Designing a minibinder against a Streptomyces TetR/AcrR family regulator

How does a small protein cover a greasy patch that is ringed with charge? That is the problem posed by this site on a TetR/AcrR family transcriptional regulator from Streptomyces. Its helices present leucine, isoleucine and phenylalanine side chains among mostly acidic neighbors, which are costly to take out of water without a polar partner.

The target sequence is: MLGVAGGARAGIGKGTVFRHFPTKEDLFAAIISEEIDGLVTVGRQQADQADADAALLQFMSAGVELYANNRALAEALRMVSDVRHPEIQAGQEQLIATAESLARRAQRDGSLRADLNGQDVMLLICGVYYTAAPLLAADPSAWRRYLRLTFDGMCATGTGPLPPALVHNSLLPTIR

The starting binder, 75 residues long, is: MSEEKKKKFLSYLAQFHKEIKNNPKLRKRIKKKFGNPEDFEKAMELMEKIEKTGDPEYIKKFKNLMYKFMAKLLK

The predicted pose of the binder on its target:
């Protein structure tokens, strides 16, 4: 839908000069990228956590908390997901890779469903936030109940297989 | 925020602030898009304070105002 921003900037005919005079989109990307980098850092710090389940849960908790503490940021991230700025895309890729690493670690320990990936983790973080969002004015911690429920479901063994994500979802989903 | 990312942010912020100050047409358009004149004036004030001090608390407040603005501008 909004994947043409790079081409339009190139079409202005001022590529070198444009790079030295940042636009509002560059400022927005710098602001959003800093928030993404913060969450990536939290996830990488979980490498020191010996308990793989605790490591993944702490990462997910930090992700949901970031949205829950800042409704304006959550709305901005929803809207920005349609803007394909390279710095934001790089940050999103790093987030998914971080989530993947934590999930694979928990899977190796046998505690997490084998059929989840890093993209699933990131989508579930967003899902927990949006599930709890109507409640946050009355109880800012309300999201913790739904995170626990979600995480328990991710660790539930003996349940049937998930529908495959691959057949119709070869592309990275955008958050809406 | 890494030192490199902070330097880049401050550079973009200074340029954004300068462009608004030097272009009355752009300033009027941005103010209208903020929707709330008090938020716009606070954002302008915060940009100046951030350029002078680099204070993380001012940066946090500015980012929160910019999140609201981003949501409106991208619609």
């Amino acid at each position: 839908m909004l994947g043409v921003a790079g081409g339009a900037r190139a079409g202005i005919g001022k590529g070198t000069v444009f790079r030295h005079f940042p636009t509002k989109e560059d400022l927005f990307a710098a602001i959003i990228s800093e928030e993404i980098d913060g969450l990536v850092t939290v996830g990488r710090q979980q490498a020191d956590q010996a308990d793989a389940d605790a490591a993944l849960l702490q990462f997910m908790s930090a992700g949901v908390e970031l949205y829950a503490n800042n409704r304006a940021l959550a709305e901005a991230l929803r809207m920005v997901s349609d803007v394909r700025h390279p710095e934001i895309q790089a940050g999103q890729e790093q987030l998914i890779a971080t989530a993947e690493s934590l999930a694979r670690r928990a899977q190796r320990d046998g505690s997490l469903r084998a059929d989840l990936n890093g993209q699933d983790v990131m989508l579930l973080i967003c899902g927990v936030y949006y599930t709890a969002a109507p409640l946050l004015a009355a109880d800012p911690s309300a999201w913790r109940r739904y995170l626990r429920l979600t995480f328990d479901g991710m660790c539930a063994t003996g349940t049937g297989p998930l529908p495959p994500a691959l057949v119709h979802n070869s592309l990275l989903p955008t958050i809406r | 925020m890494s030192e490199e990312k902070k330097k880049k942010f401050l550079s973009y912020l200074a340029q954004f602030h300068k462009e608004i100050k030097n272009n009355p047409k752009l300033r009027k358009r941005i103010k209208k898009k903020f929707g709330n004149p008090e938020d716009f004036e606070k954002a302008m004030e915060l940009m100046e304070k951030i350029e002078k001090t680099g204070d993380p608390e001012y940066i946090k407040k500015f980012k929160n105002l910019m999140y609201k603005f981003m949501a409106k501008l991208l619609k």

Everything said here about binding, structures and outcomes alike, comes from computed predictions rather than measurements. At the start, the binder meets the target mainly through helix 1 and helix 4. Each variant is made from the baseline, meaning the best design so far, and is compared with it.

What does Y67K/L74Y do to binder helix 4? Tyr67 lies against target Ile31, Glu35, Asn70, Ala72 and Leu73 and hydrogen-bonds to Glu35, while Leu74 touches target Met79.

Result: Predicted binding is about the same, and the baseline stays. Lys67 keeps target Ile31 and forms a salt bridge with Glu35, and Tyr74 meets target Ala72 and Glu75. The new contacts may offset the lost ring packing.

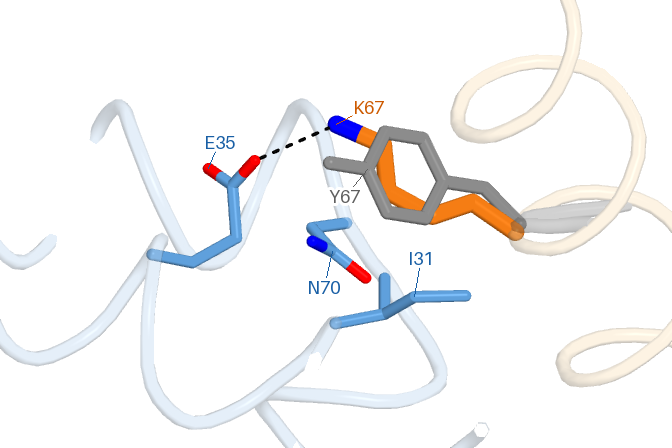
Y67K is shown near target Ile31, Glu35 and Asn70, with the old binder laid onto the new pose, the old side chain gray, the new one orange and target residues blue. These views use one predicted model apiece and draw its polar contacts as dashes; a bond that most other predictions lack is treated as absent in the text.

How does Y12F/F62Y/M70L fare? Tyr12, on helix 1, rests on target Asp26, Leu27 and Ala30. On helix 4, Phe62 touches target Leu27, and Met70 sits among target Phe28, Ile31, Ile32 and Ala76.

Result: The variant is predicted to bind far worse and is dropped. It has no reliable placement on the target, so contacts cannot show which substitution is responsible.

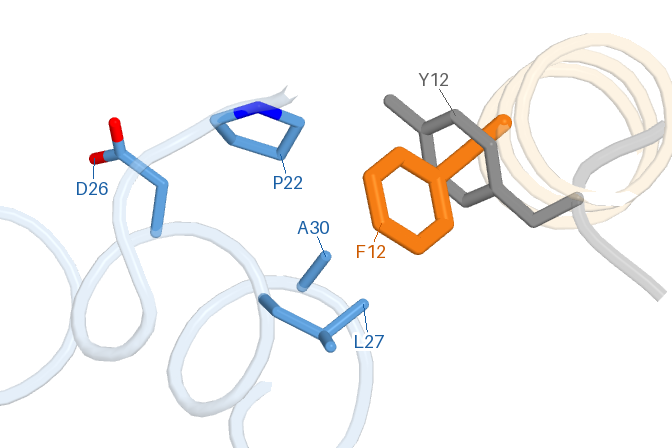
Y12F is shown with target Pro22, Asp26, Leu27 and Ala30.

What about Y12H alone, which puts a smaller ring where tyrosine meets target Asp26, Leu27 and Ala30?

Result: The modelled interaction is essentially unchanged, and the baseline keeps Tyr12. His12 retains target Asp26 and Leu27 but loses Ala30, while binder Arg29 picks up target Phe18. A smaller polar ring appears sufficient beside this acidic edge.

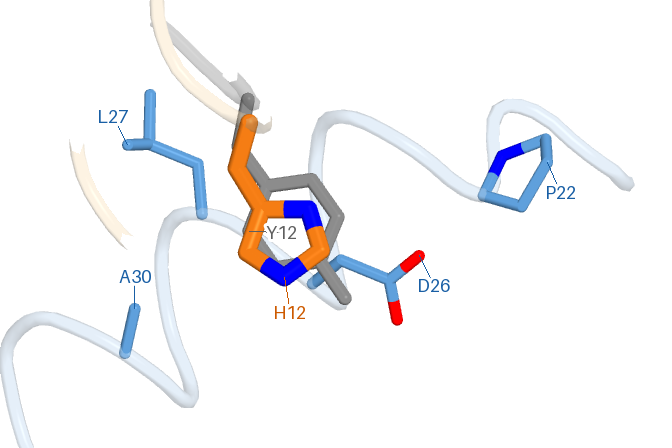
Y12H appears beside target Pro22, Asp26, Leu27 and Ala30.

What follows from Q15W/Y67V? Gln15, on helix 1, has no persistent target contact, whereas Tyr67 spans the target from Ile31 and Glu35 to Asn70, Ala72 and Leu73.

Result: The pair is expected to hurt and is not kept. Trp15 reaches target Pro22 and Thr23, but Val67 holds only target Ala72 and Leu73. Among other losses, binder Asn64 no longer hydrogen-bonds to target Asn70. Valine may be too short to bridge the target helices, though its effect is not isolated.

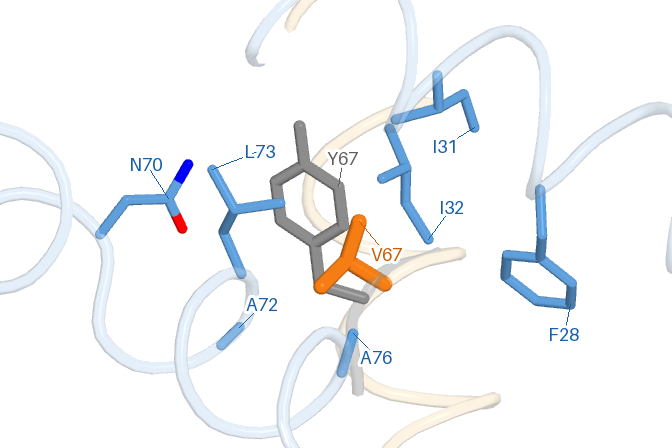
Y67V is drawn among target Ile31, Asn70, Ala72 and Leu73.

What is the effect of M1F/E19H/Y67N? Met1, at the binder's tip, touches target Glu34, and Glu19 on helix 1 grazes target Phe21 and Pro22. Tyr67 links the target's Ile31 and Glu35 to its Ala72 and Leu73.

Result: The combination is computed to be strongly unfavorable and is set aside. No trustworthy bound arrangement emerges. A small amide plausibly covers hydrophobic surface poorly, but the other substitutions could contribute.

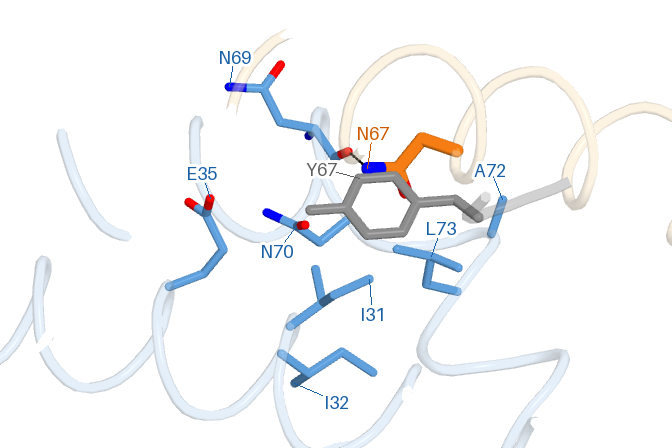
Y67N is shown with target Ile31, Glu35, Asn70 and Leu73.

How does the binder respond to K5S/Y67M? Lys5, on helix 1, hydrogen-bonds to target Ser33 and forms a salt bridge with Asp37. The Tyr67 ring lies across target Ile31, Ala72 and Leu73.

Result: The modelled interaction gets weaker, so the baseline stands. The binder's position is too uncertain to read new contacts. Losing either the charge pair or the rigid ring could be the cause.

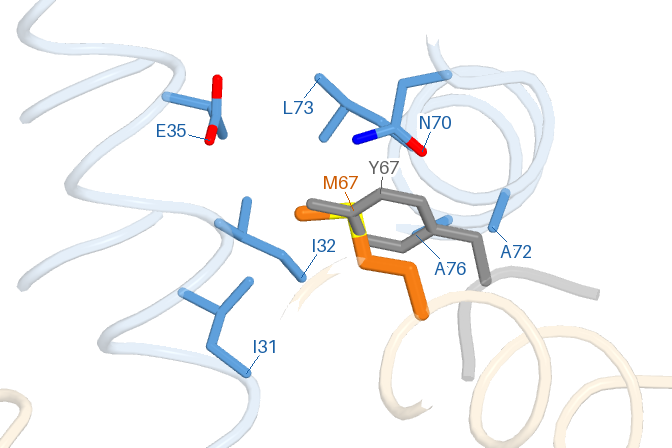
Y67M appears among target Ile31, Glu35, Ala72 and Leu73.

What happens with Y67F? It removes only the hydroxyl from the tyrosine that hydrogen-bonds to target Glu35 and touches Ile31, Asn70, Ala72 and Leu73.

Result: The variant is about level by the score, and Tyr67 stays. Phe67 keeps the packing except with target Asn70 and gives up the hydrogen bond, which suggests that the hydroxyl adds little.

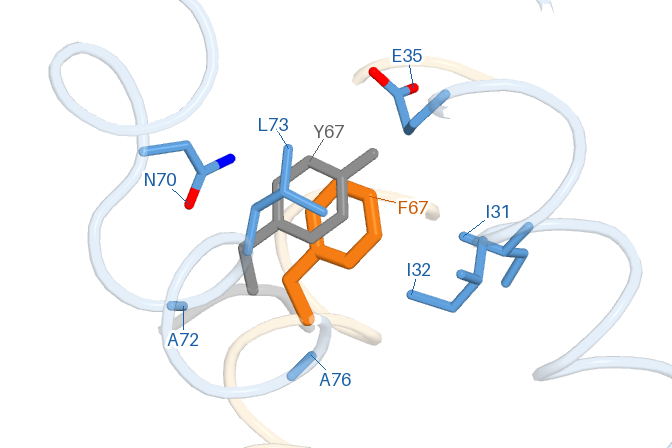
Y67F is drawn with target Ile31, Glu35, Asn70, Ala72 and Leu73.

And Y67A, which leaves a methyl group where the ring meets those same target residues?

Result: Alanine is predicted to bind far worse and is not adopted. The binder no longer settles into a dependable position. Set beside Y67F, this single substitution points to the bulk of the ring as what matters here.

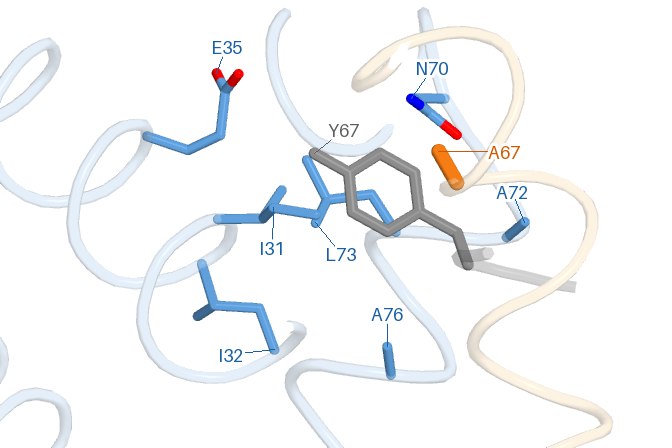
Y67A is drawn with target Ile31, Glu35, Asn70, Ala72 and Leu73.

Where does Y12F/N64H/L74F lead? Tyr12 covers target Asp26, Leu27 and Ala30. On helix 4, Asn64 hydrogen-bonds to target Asn70 and Leu74 touches target Met79.

Result: This variant is inferior by the score and is discarded. Phe12 keeps the same partners and Phe74 adds target Val80, but His64 only brushes target Asn70. The lost hydrogen bond is one possible cause, although none of these substitutions is tested alone.

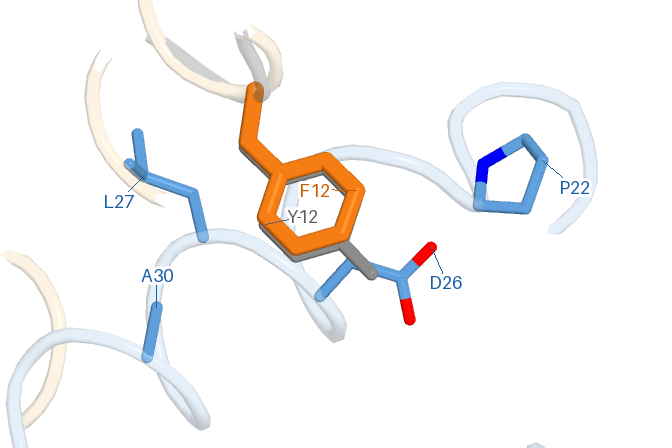
Y12F appears next to target Pro22, Asp26, Leu27 and Ala30.

What does L74Y do by itself? Leu74 sits at the end of helix 4, against target Met79.

Result: It is predicted to bind better, and L74Y enters the baseline. Tyr74 still touches target Met79, while binder Tyr67 loses target Asn70, so the contacts do not explain the gain. In hindsight, L74Y may have masked a cost of Y67K when the two were paired.

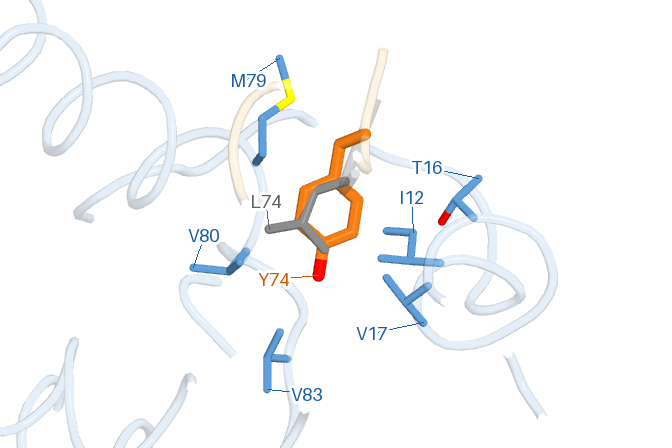
L74Y is shown near target Met79, Val80 and Val83, with the old binder laid onto the new pose.

How does N64G/Y67D compare? Asn64 hydrogen-bonds to target Asn70, and Tyr67 contacts target Ile31, Ala72 and Leu73 and hydrogen-bonds to Glu35.

Result: These substitutions are expected to hurt greatly, and neither is kept. The prediction yields no credible docking. Aspartate would bring negative charge close to target Glu35 and hydrophobic surface, and glycine tends to loosen helices, so either could be at fault.

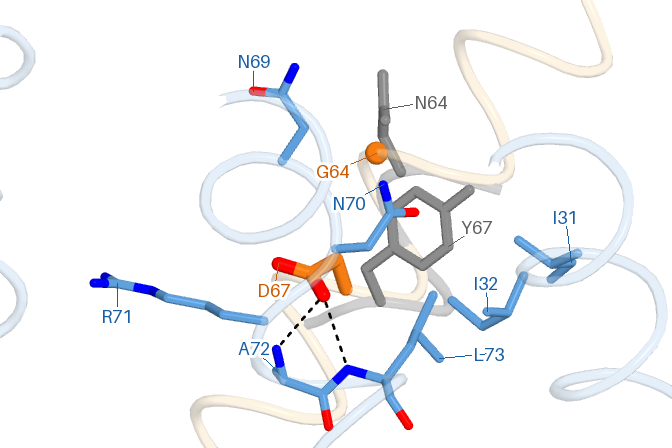
Y67D and N64G are shown with target Ile31, Asn70, Ala72 and Leu73.

What comes of Y12H/M70I? Tyr12 touches target Asp26, Leu27 and Ala30, and Met70 lies among target Phe28, Ile31, Ile32 and Ala76.

Result: The modelled interaction gets stronger, and both substitutions are carried forward. His12 keeps target Asp26 and Leu27, and Ile70 keeps target Phe28, Ile32 and Ala76. Y12H alone makes no difference on the earlier baseline, so M70I is the likelier contributor. Neither residue gains a partner, but the stiffer isoleucine may fit this hydrophobic patch with less loss of freedom than methionine.

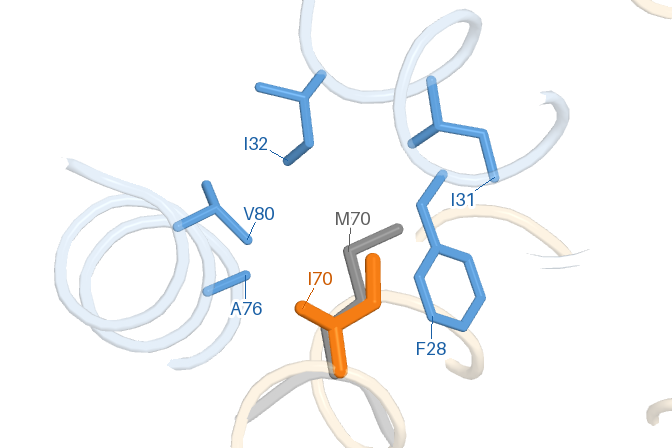
M70I is drawn among target Phe28, Ile31, Ile32 and Ala76.

What does L26Y change? Leu26, on binder helix 2, leans on target Phe18 and Phe21.

Result: The substitution is computed to be favorable and joins the baseline. Yet Tyr26 makes only glancing contact with target Lys24, and binder Phe16 and Glu19 both lose target Phe21. The contacts offer no explanation for this outcome.

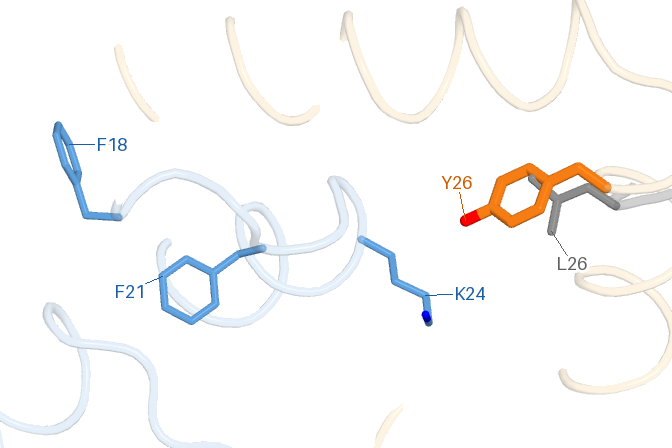
L26Y appears with target Phe18, Phe21 and Lys24.

How does K63F/I70A turn out? Lys63, on helix 4, lies along target Ile31 and forms salt bridges with Glu34 and Glu35. Ile70 touches target Phe28, Ile32 and Ala76.

Result: The variant is far inferior by the score, and the baseline is retained. The binder shifts on the target. Phe63 touches target Ile31 and Glu34 without charge pairing, Ala70 loses target Ile32, and binder Phe69 leaves target Phe28. Lost salt bridges and an underfilled hydrophobic patch may both matter.

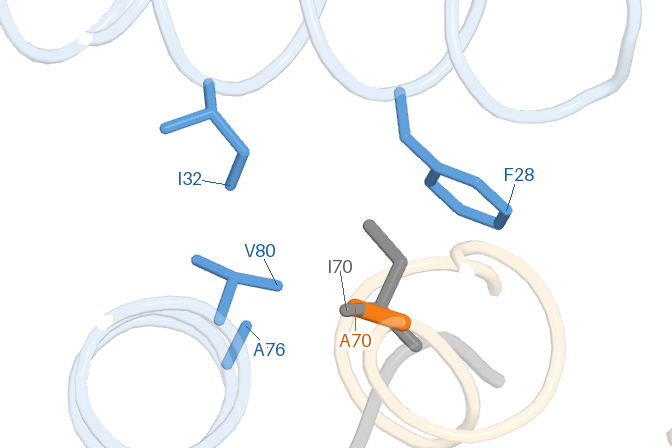
I70A is shown with target Phe28, Ile32, Ala76 and Val80.

What about E19Y on helix 1? In the current baseline, Glu19 rests against target Thr23 and hydrogen-bonds to it.

Result: The modelled interaction gets much weaker, so Glu19 stays. Tyr19 finds no lasting partner on the target. The bulky ring probably cannot reproduce the carboxylate's hydrogen bond to the threonine.

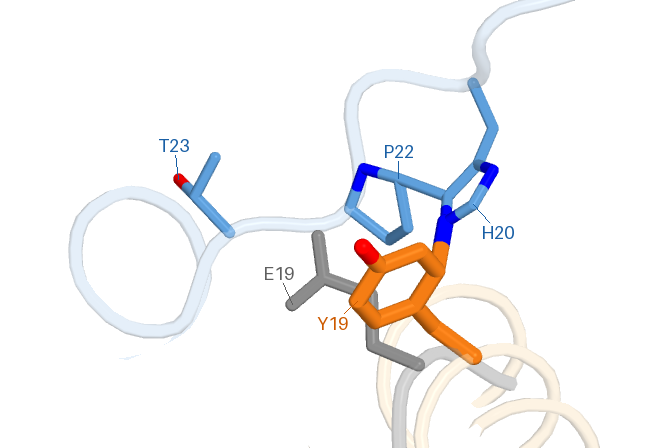
E19Y is drawn near target His20, Pro22 and Thr23.

What is the effect of F16W/K33E/L73V? Phe16 on helix 1 touches target Lys24 and Leu27, Lys33 on helix 2 has no regular target contact, and binder Leu73 on helix 4 meets target Lys24 and Phe28.

Result: Together they are expected to help, and all are kept. Trp16 adds target Thr23, Glu33 forms a salt bridge with target Lys24, and Val73 retains only target Phe28. Binder Met66 also gains target Phe28, and Tyr74 gains target Val80. The broader ring and the complementary charge are plausible reasons, but the credit cannot be divided.

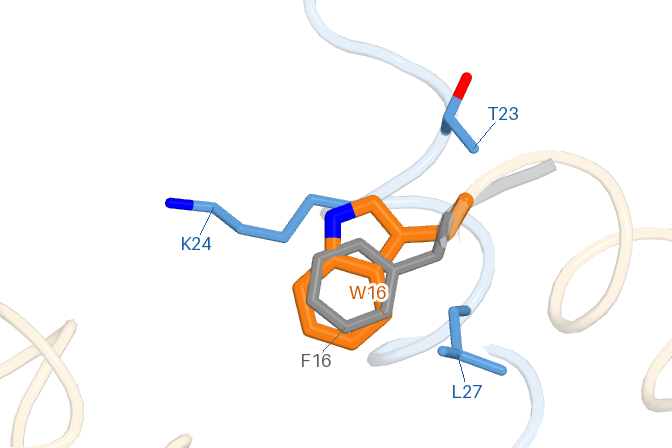
F16W is shown beside target Thr23, Lys24 and Leu27.

The best design overall carries Y12H/F16W/L26Y/K33E/M70I/L73V/L74Y. It is predicted to bind far better than the start, with a confidently modelled interface.

Its sequence is: MSEEKKKKFLSHLAQWHKEIKNNPKYRKRIKKEFGNPEDFEKAMELMEKIEKTGDPEYIKKFKNLMYKFIAKVYK

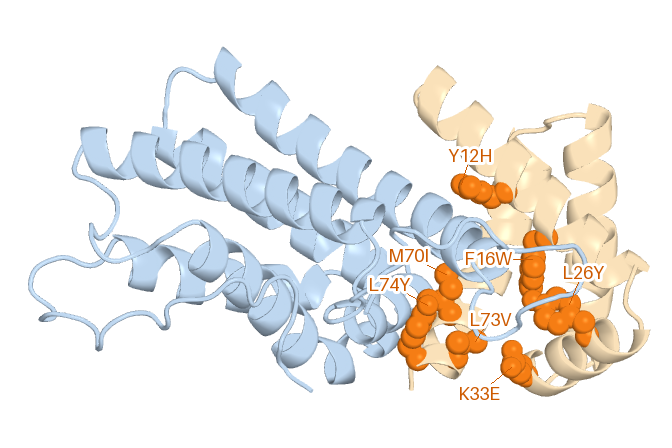
The whole final complex is shown with the target pale blue, the binder pale orange and the side chains that differ from the start as orange spheres.

What, then, does this target want from a binder? The predictions favor hydrophobic cover for target Leu27, Phe28, Ile31 and Ile32, supplied by binder Phe9, Trp16, Phe62, Met66, Tyr67, Phe69, Ile70 and Val73. The clearest preference is for an aromatic ring at binder position 67, where tyrosine and phenylalanine serve about equally. Tyrosine is favored over leucine at positions 74 and 26, for reasons the contacts leave open. Isoleucine appears to suit position 70, and histidine is enough at 12.

Around that center, the predictions favor polar partners: binder Glu19 for target Thr23 and, on evidence from combined substitutions only, binder Glu33 for target Lys24, Asn64 for target Asn70, and Lys5 and Lys63 near the target's acidic residues. They disfavor alanine at binder position 67 and tyrosine at 19. Combinations that put a short or acidic side chain at 67, or that remove the charge at 63 while shrinking 70, are also predicted to bind worse.